Scientist: The target is a TusA family sulfurtransferase from Gammaproteobacteria: MTTPDGTPAAGIAPDFDRTLDVRAMNCPLPILRTKAEFARMQVGQVLKVVFQQAEYVRELEMFARQTGNRVVRNGPEDDHHAAWIQKA

The starting binder is a nanobody: QVQLVESGGGLVQPGGSLRLSCAASGFTLTSFNMYWVRQAPGKGPEWLSHMSISGKTIKYTDSVKGRFTISRDNAKNTLYLQMNSLKPDDTAVYYCVAENISSTNGKYWGQGTQVTVSS

Predicted complex (target, then binder):
């Protein structure tokens, strides 16, 4: 498995345990759904969030900081973006 | 119902080539993110290559860039990994992985195929 800190030797992206696609959602649903998924996860597990606008990574980073979780990687994927958020 | 079956592994000398196949059933390859992952003895898994759903994003980890090529044949619903210039360090079990980004638990692994690079 890719390490939680995204160590490059483990591959092209961190592994993930769950995926949440928020591309078709309007504010505030992406953050609410992200919270709901984390409530169902164990510490150390990684949620992959798929979103349309690259700028939304700031909202995810703020959410992670405020909830004690960590965005371990983000980047483009197809015509959209993904972020990997680890539950702390 | 989702099934992935890897094949094409075997014993090859350093510098040689192999083409791995991953036959998919229960879904259409072009609807999922597809990956190749390997696990060498005593090591954690290494995520080698990614082909996005559209096929427009293709990524490789540095250790295989220029030597390995991911591709797919939509008519056969099969993913491939062409492996050239093989090295002893490439010895591992190779898996294909399918990800349905629209499902929270939509990640599926094949059974793996062994690749051994040795003189």
């Amino acid at each position: 498995m890719t390490t939680p800190d995204g160590t490059p030797a483990a591959g092209i992206a961190p592994d993930f345990d769950r995926t949440l696609d928020v591309r078709a959602m309007n504010c505030p649903l992406p953050i609410l759904r992200t919270k709901a998924e984390f409530a169902r996860m164990q510490v150390g597990q990684v949620l992959k969030v798929v979103f349309q606008q690259a700028e939304y990574v700031r909202e995810l980073e703020m959410f992670a900081r405020q909830t004690g979780n960590r965005v371990v990687r983000n980047g483009p994927e197809d015509d959209h973006h993904a972020a990997w958020i680890q539950k702390a | 119902q989702v099934q992935l079956v890897e094949s094409g592994g075997g014993l090859v000398q350093p510098g040689g080539s192999l083409r791995l196949s991953c036959a998919a059933s229960g879904f259409t390859l072009t609807s999922f993110n597809m990956y190749w992952v390997r696990q060498a003895p005593g090591k954690g898994p290494e995520w080698l290559s990614h082909m996005s759903i559209s096929g427009k994003t293709i990524k490789y980890t540095d250790s295989v860039k220029g030597r390995f090529t991911i591709s797919r044949d939509n008519a056969k619903n099969t993913l491939y990994l062409q492996m050239n210039s093989l090295k002893p360090d490439d010895t591992a079990v190779y898996y294909c992985v399918a990800e349905n980004i629209s499902s929270t638990n939509g990640k599926y692994w094949g059974q793996g195929t062994q690749v051994t690079v040795s003189s």

Where do they meet?

Colleague: The structures and binding changes here are a computational model's predictions, not observations. With each chain numbered sequentially, the binder's CDR2 meets the target's Pro76 to Asp79 stretch, which is acidic. CDR3 lies along target residues Asp15 to Thr19 and reaches Lys48 and Val50, while framework Trp47 sits by the target's Ala10 to Asp15.

Scientist: What about the substitutions H50W and S102K? The binder's His50 packs against target Ile12 and Glu77, and Ser102 grazes Asp21.

Colleague: This variant scores far below the starting design, which remains the parent, the best so far. No reliable pose emerges. Tryptophan may be too bulky there, though the substitutions aren't separated.

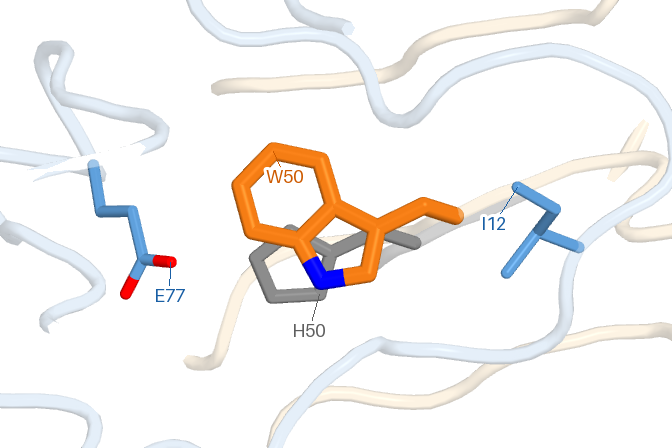
H50W beside target Ile12 and Glu77, with the old side chain gray, the new one orange and target residues blue. Here and below, any dashes link polar atoms that lie close in one sampled model; a bond that most other predictions lack is treated as absent in the text.

Scientist: And I53V with S103T? Binder Ile53 only brushes target Asp78, as Ser103 does Thr19.

Colleague: It scores below the parent, with an uncertain pose. Such faint contacts don't explain the drop.

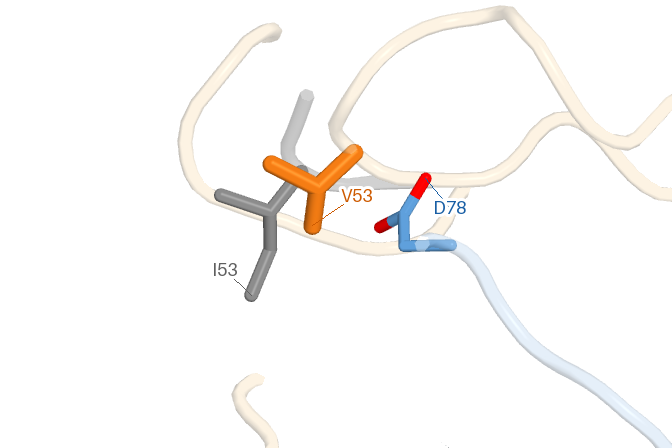
I53V beside target Asp78.

Scientist: In CDR2, Ser54 hydrogen-bonds to target Asp78, and Lys59 touches Ile12 and bonds to Pro76's backbone. What do S54K and K59D do?

Colleague: They score above the parent and are carried forward. Lys54 keeps the backbone bond to Asp78 and forms a salt bridge with Asp79, while Asp59 rests on Gly11 and Ile12. Binder Lys56 also engages the acidic loop, though Tyr35 loses its bond to target Lys48. Charge complementarity probably helps.

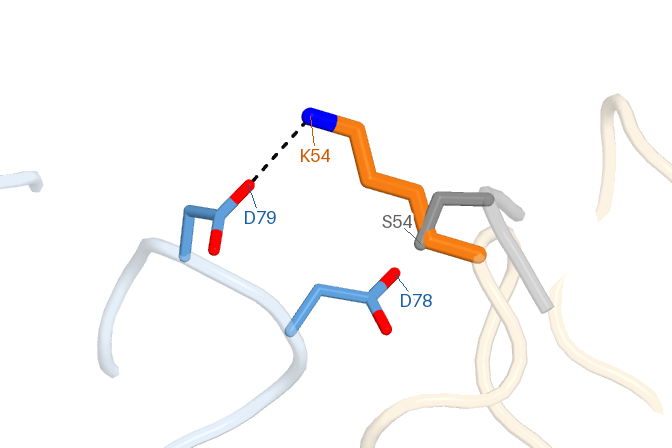
S54K with target Asp78 and Asp79.

Scientist: How about S103Y and K107M? Binder Ser103 skims target Thr19, while Lys107 pairs with Asp15, lies against Phe16 and bonds to its backbone.

Colleague: That scores far below the parent. Tyr103 still hardly reaches Thr19, and Met107 keeps only the packing. Losing lysine's salt bridge and hydrogen bond is the likely cost.

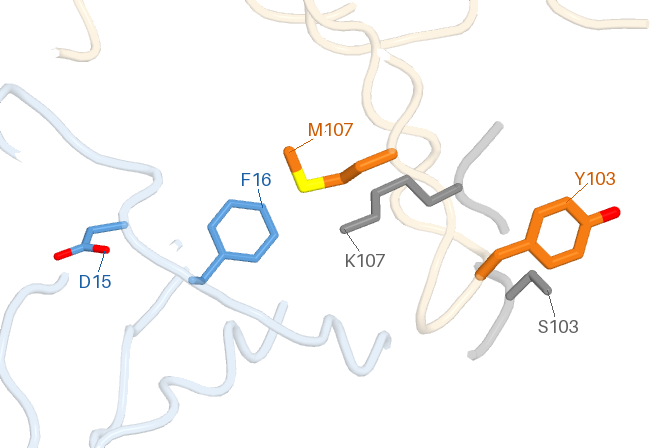
K107M and S103Y, with target Asp15 and Phe16.

Scientist: Y35L with S52N? Binder Tyr35 lightly touches target Ile12, Phe16, Lys48 and Glu77, and Ser52 hydrogen-bonds to Asp78.

Colleague: The variant scores far below the parent and cannot be placed with confidence. Asparagine may be too long to reproduce serine's bond, or leucine may leave a gap.

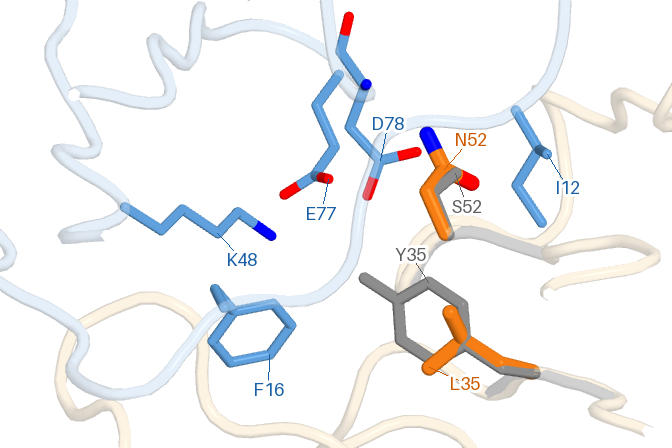
Y35L and S52N laid onto the parent's pose, with target Ile12, Phe16, Lys48, Glu77 and Asp78.

Scientist: Suppose that tyrosine changes by Y35F, alongside E99A. Binder Glu99 packs against target Phe16 and salt-bridges Lys48, but sits near the like-charged Glu77.

Colleague: The pair scores below the parent. The pose shifts, bringing Phe35 against target Pro14, Asp15 and Phe16. Ala99 touches only Phe16, and binder Asn33 trades its bond to Glu77 for one to Lys48. The salt bridge may have held the binder in register.

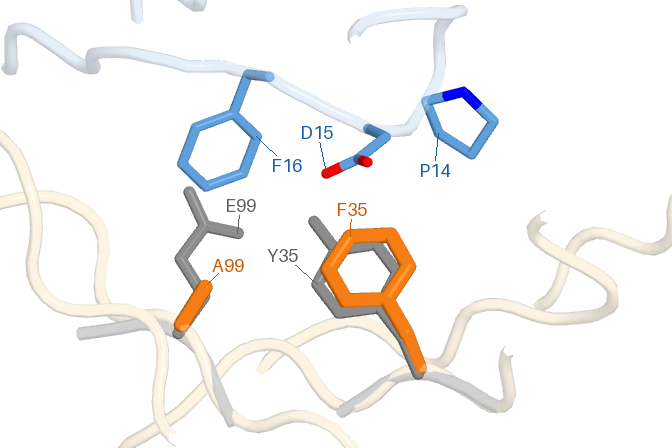
Y35F and E99A by target Pro14, Asp15 and Phe16, with the parent laid onto the new pose.

Scientist: What of S52V and K54L? Both binder residues bond to target Asp78, and Lys54 pairs with Asp79.

Colleague: Together they score far below the parent, without a dependable pose. Hydrocarbon side chains presumably leave those carboxylates short of polar partners.

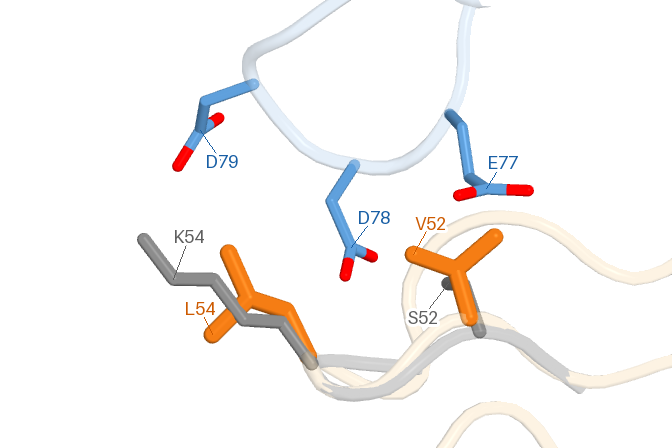
K54L and S52V laid onto the parent's pose, with target Glu77, Asp78 and Asp79.

Scientist: And D59K with S103V? Binder Asp59 rests on target Gly11 and Ile12, and Ser103 is just within reach of Thr19.

Colleague: It scores about level with the parent, which stays. Lys59 touches Ile12 but nears the like-charged Arg73, and Val103 adds little contact. This hints that S54K mattered more than K59D earlier.

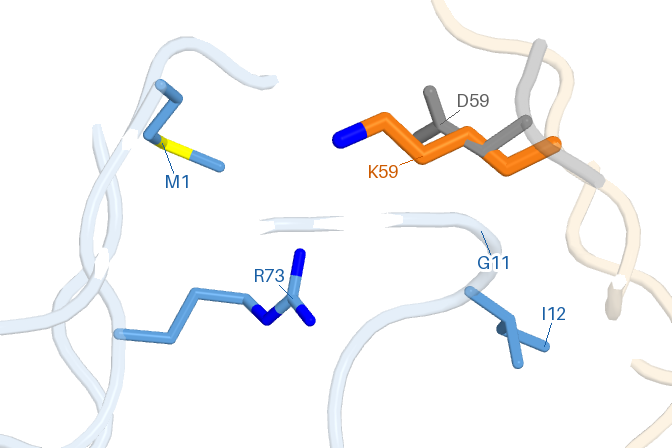
D59K with target Met1, Gly11, Ile12 and Arg73.

Scientist: Binder Ile53 now bonds to target Asp78 through its own backbone, and Thr57 bonds to Asp78's backbone. What happens with I53A and T57N?

Colleague: The variant scores above the parent and replaces it. Ala53 keeps its bond, which needs no side chain. Asn57 bonds to the backbones of both Pro76 and Asp78 and packs against Glu77. Its longer amide plausibly fits this loop better, although alanine may contribute.

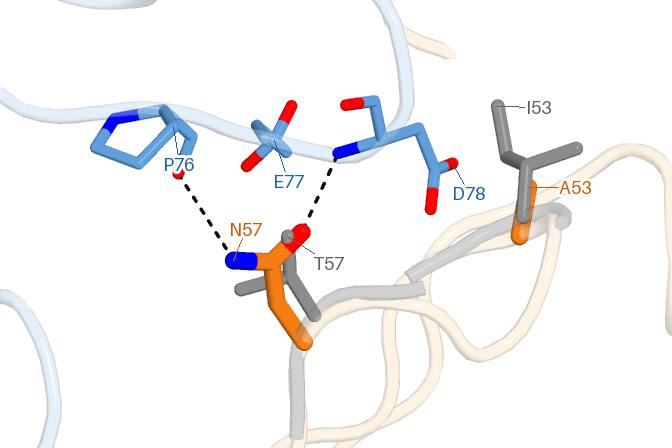
T57N and I53A with target Pro76, Glu77 and Asp78.

Scientist: K56H and E99I? Binder Lys56 contacts target Asp78 and salt-bridges Asp79, while Glu99 pairs with Lys48.

Colleague: This one scores below the parent. Both salt bridges vanish and the pose shifts, with His56 still on Asp78 and Ile99 on Pro14 and Phe16. Nonpolar packing apparently doesn't make up for the charge pairs.

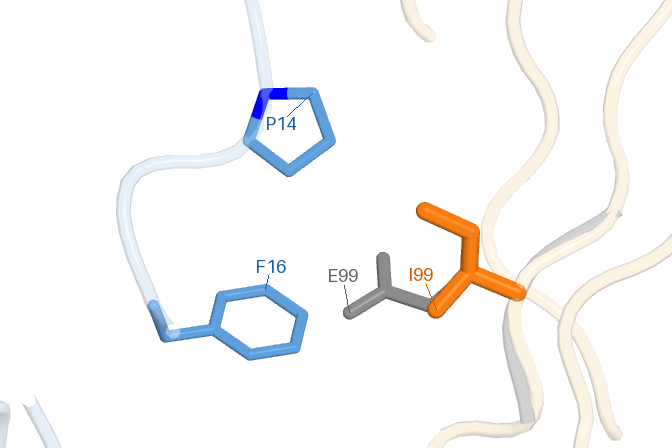
E99I by target Pro14 and Phe16, with the parent laid onto the new pose.

Scientist: In CDR3, Ser102 grazes target Asp21 and Arg23, and Asn105 grazes Asp17 and Arg18. What about S102K and N105F?

Colleague: That scores above the parent, and both are kept. Lys102 remains peripheral, but Phe105 packs against Arg18. Aromatic rings sit well against arginine's flat, charged end, so that is the likelier source of the gain.

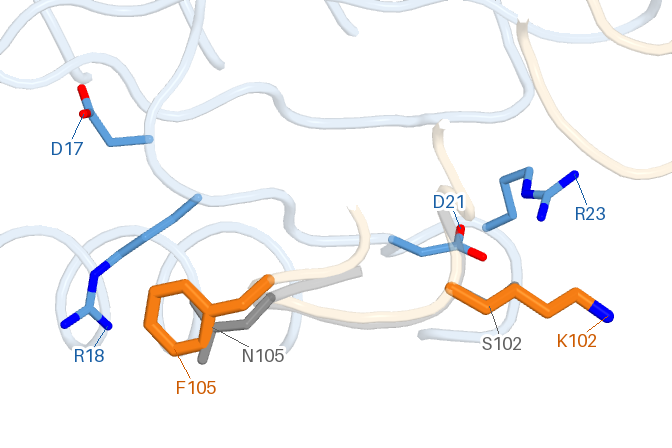
N105F and S102K with target Asp17, Arg18, Asp21 and Arg23.

Scientist: What if N57T and F105N restore the original residues? Binder Asn57 holds target Pro76 to Asp78, and Phe105 covers Arg18.

Colleague: The reversal scores far below the parent. Thr57 keeps only the bond to Asp78, and Asn105 scarcely reaches Arg18. Since Ala53 and Lys102 remain, at least one of Asn57 and Phe105 seems important.

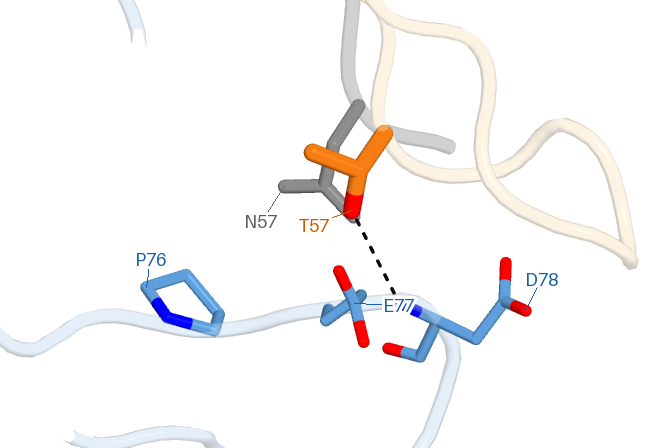
N57T with target Pro76, Glu77 and Asp78.

Scientist: And N57T, at that same loop contact, with T104P? Binder Thr104 lies against target Arg18 and bonds to Thr19, backbone to backbone.

Colleague: It scores far below the parent, and no trustworthy pose results. Proline lacks a backbone NH and restricts the chain, so it may break that pairing, on top of any cost from losing Asn57.

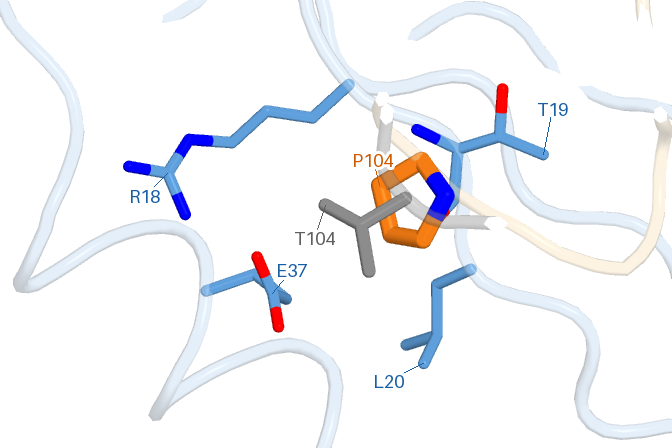
T104P laid onto the parent's pose, with target Arg18, Thr19, Leu20 and Glu37.

Scientist: How do A53R and I101W fare? Binder Ala53 has its backbone bond to target Asp78, and Ile101 packs against Val50.

Colleague: They score far below the parent. Trp101 spreads over Asp21, Arg23 and Val50 and gains a backbone bond to Thr19. Arg53 keeps its bond but approaches the target's Arg23. Repulsion or crowding could outweigh the added contact.

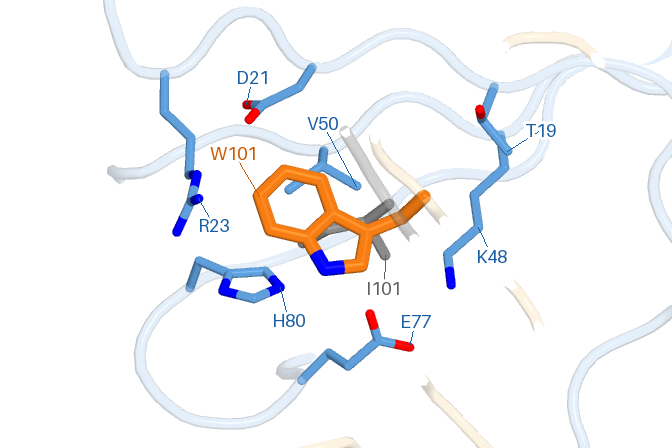
I101W with target Thr19, Asp21, Arg23, Lys48, Val50, Glu77 and His80.

Scientist: K54F with T104Y? Binder Lys54 pairs with target Asp79, and Thr104 contacts Arg18 and Thr19's backbone.

Colleague: The result scores far below the parent. Phe54 stays on Asp78 without the salt bridge. Tyr104 packs against Thr19 and Val50 and bonds to Glu77 and His80, but the backbone pairing goes, as does Phe105's contact with Arg18. Those losses probably dominate.

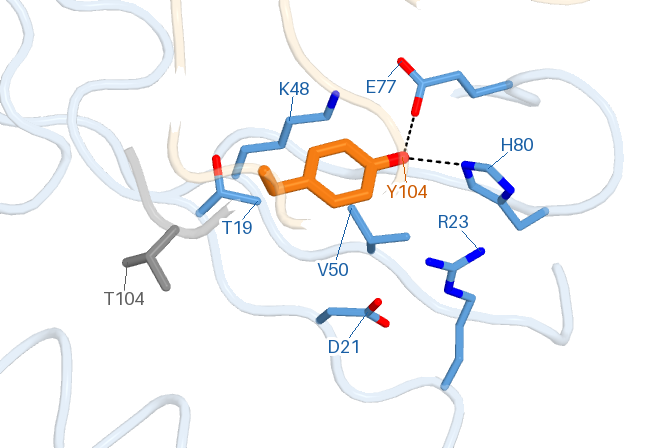
T104Y by target Thr19, Asp21, Arg23, Lys48, Val50, Glu77 and His80, with the parent laid onto the new pose.

Scientist: And K54S with T104I, at those same contacts?

Colleague: This also scores far below the parent. Ile104 preserves threonine's contacts and Ser54 bonds to Asp78, but the Asp79 bridge from position 54 disappears, the pose shifts and Lys56 lets go of Asp78. That points toward Lys54, without clearing isoleucine.

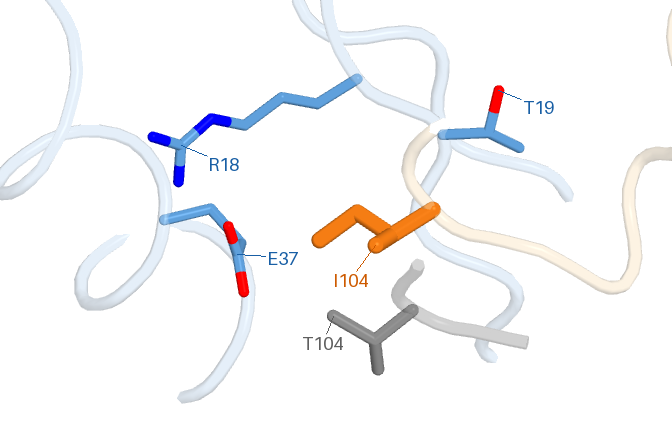
T104I with target Arg18, Thr19 and Glu37.

Scientist: What about N33L and F105S? Asn33, in the binder's CDR1, hydrogen-bonds to target Glu77, and Phe105 lies on Arg18.

Colleague: The variant scores far below the parent, leaving the pose in doubt. Leucine cannot make that bond and serine offers no ring, so either could be responsible.

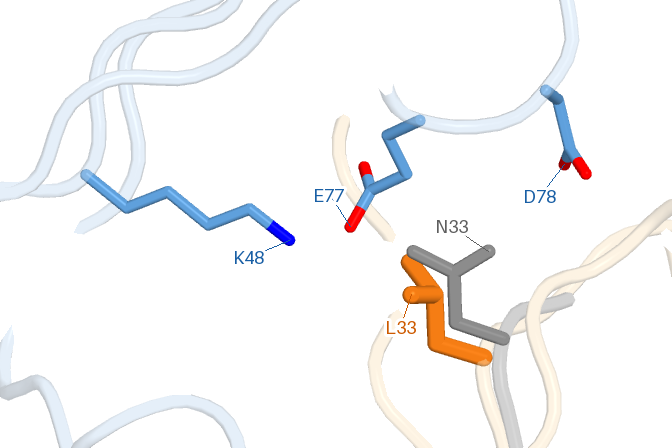
N33L with target Lys48, Glu77 and Asp78.

Scientist: Which design is best overall?

Colleague: The one carrying I53A, S54K, T57N, K59D, S102K and N105F. It scores far above the start, with a confidently predicted interface: QVQLVESGGGLVQPGGSLRLSCAASGFTLTSFNMYWVRQAPGKGPEWLSHMSAKGKNIDYTDSVKGRFTISRDNAKNTLYLQMNSLKPDDTAVYYCVAENIKSTFGKYWGQGTQVTVSS

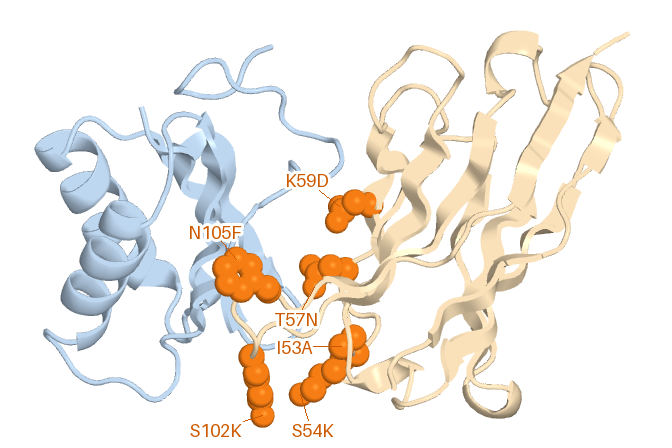
The final complex, target pale blue and binder pale orange, with side chains that differ from the start as orange spheres.

Scientist: So what does this target want from a binder?

Colleague: Substitutions came in pairs, so individual roles are inferred. At the target's Pro76 to Asp79 stretch, the predictions favor lysines at binder positions 54 and 56, with compact hydrogen-bonding side chains at Asn33, Ser52 and Asn57. In CDR3 they favor Glu99 against target Lys48, Lys107 against Asp15, Ile101 on Val50, an aromatic ring at 105 on Arg18, and a residue at 104 that preserves backbone pairing with Thr19. Binder position 59 seems to accept either charge. The predictions argue against trading salt bridges or hydrogen bonds for nonpolar contact, placing positive charge near target Arg23 from position 53, putting proline at 104, and adding bulky rings at 50, 101 or 104.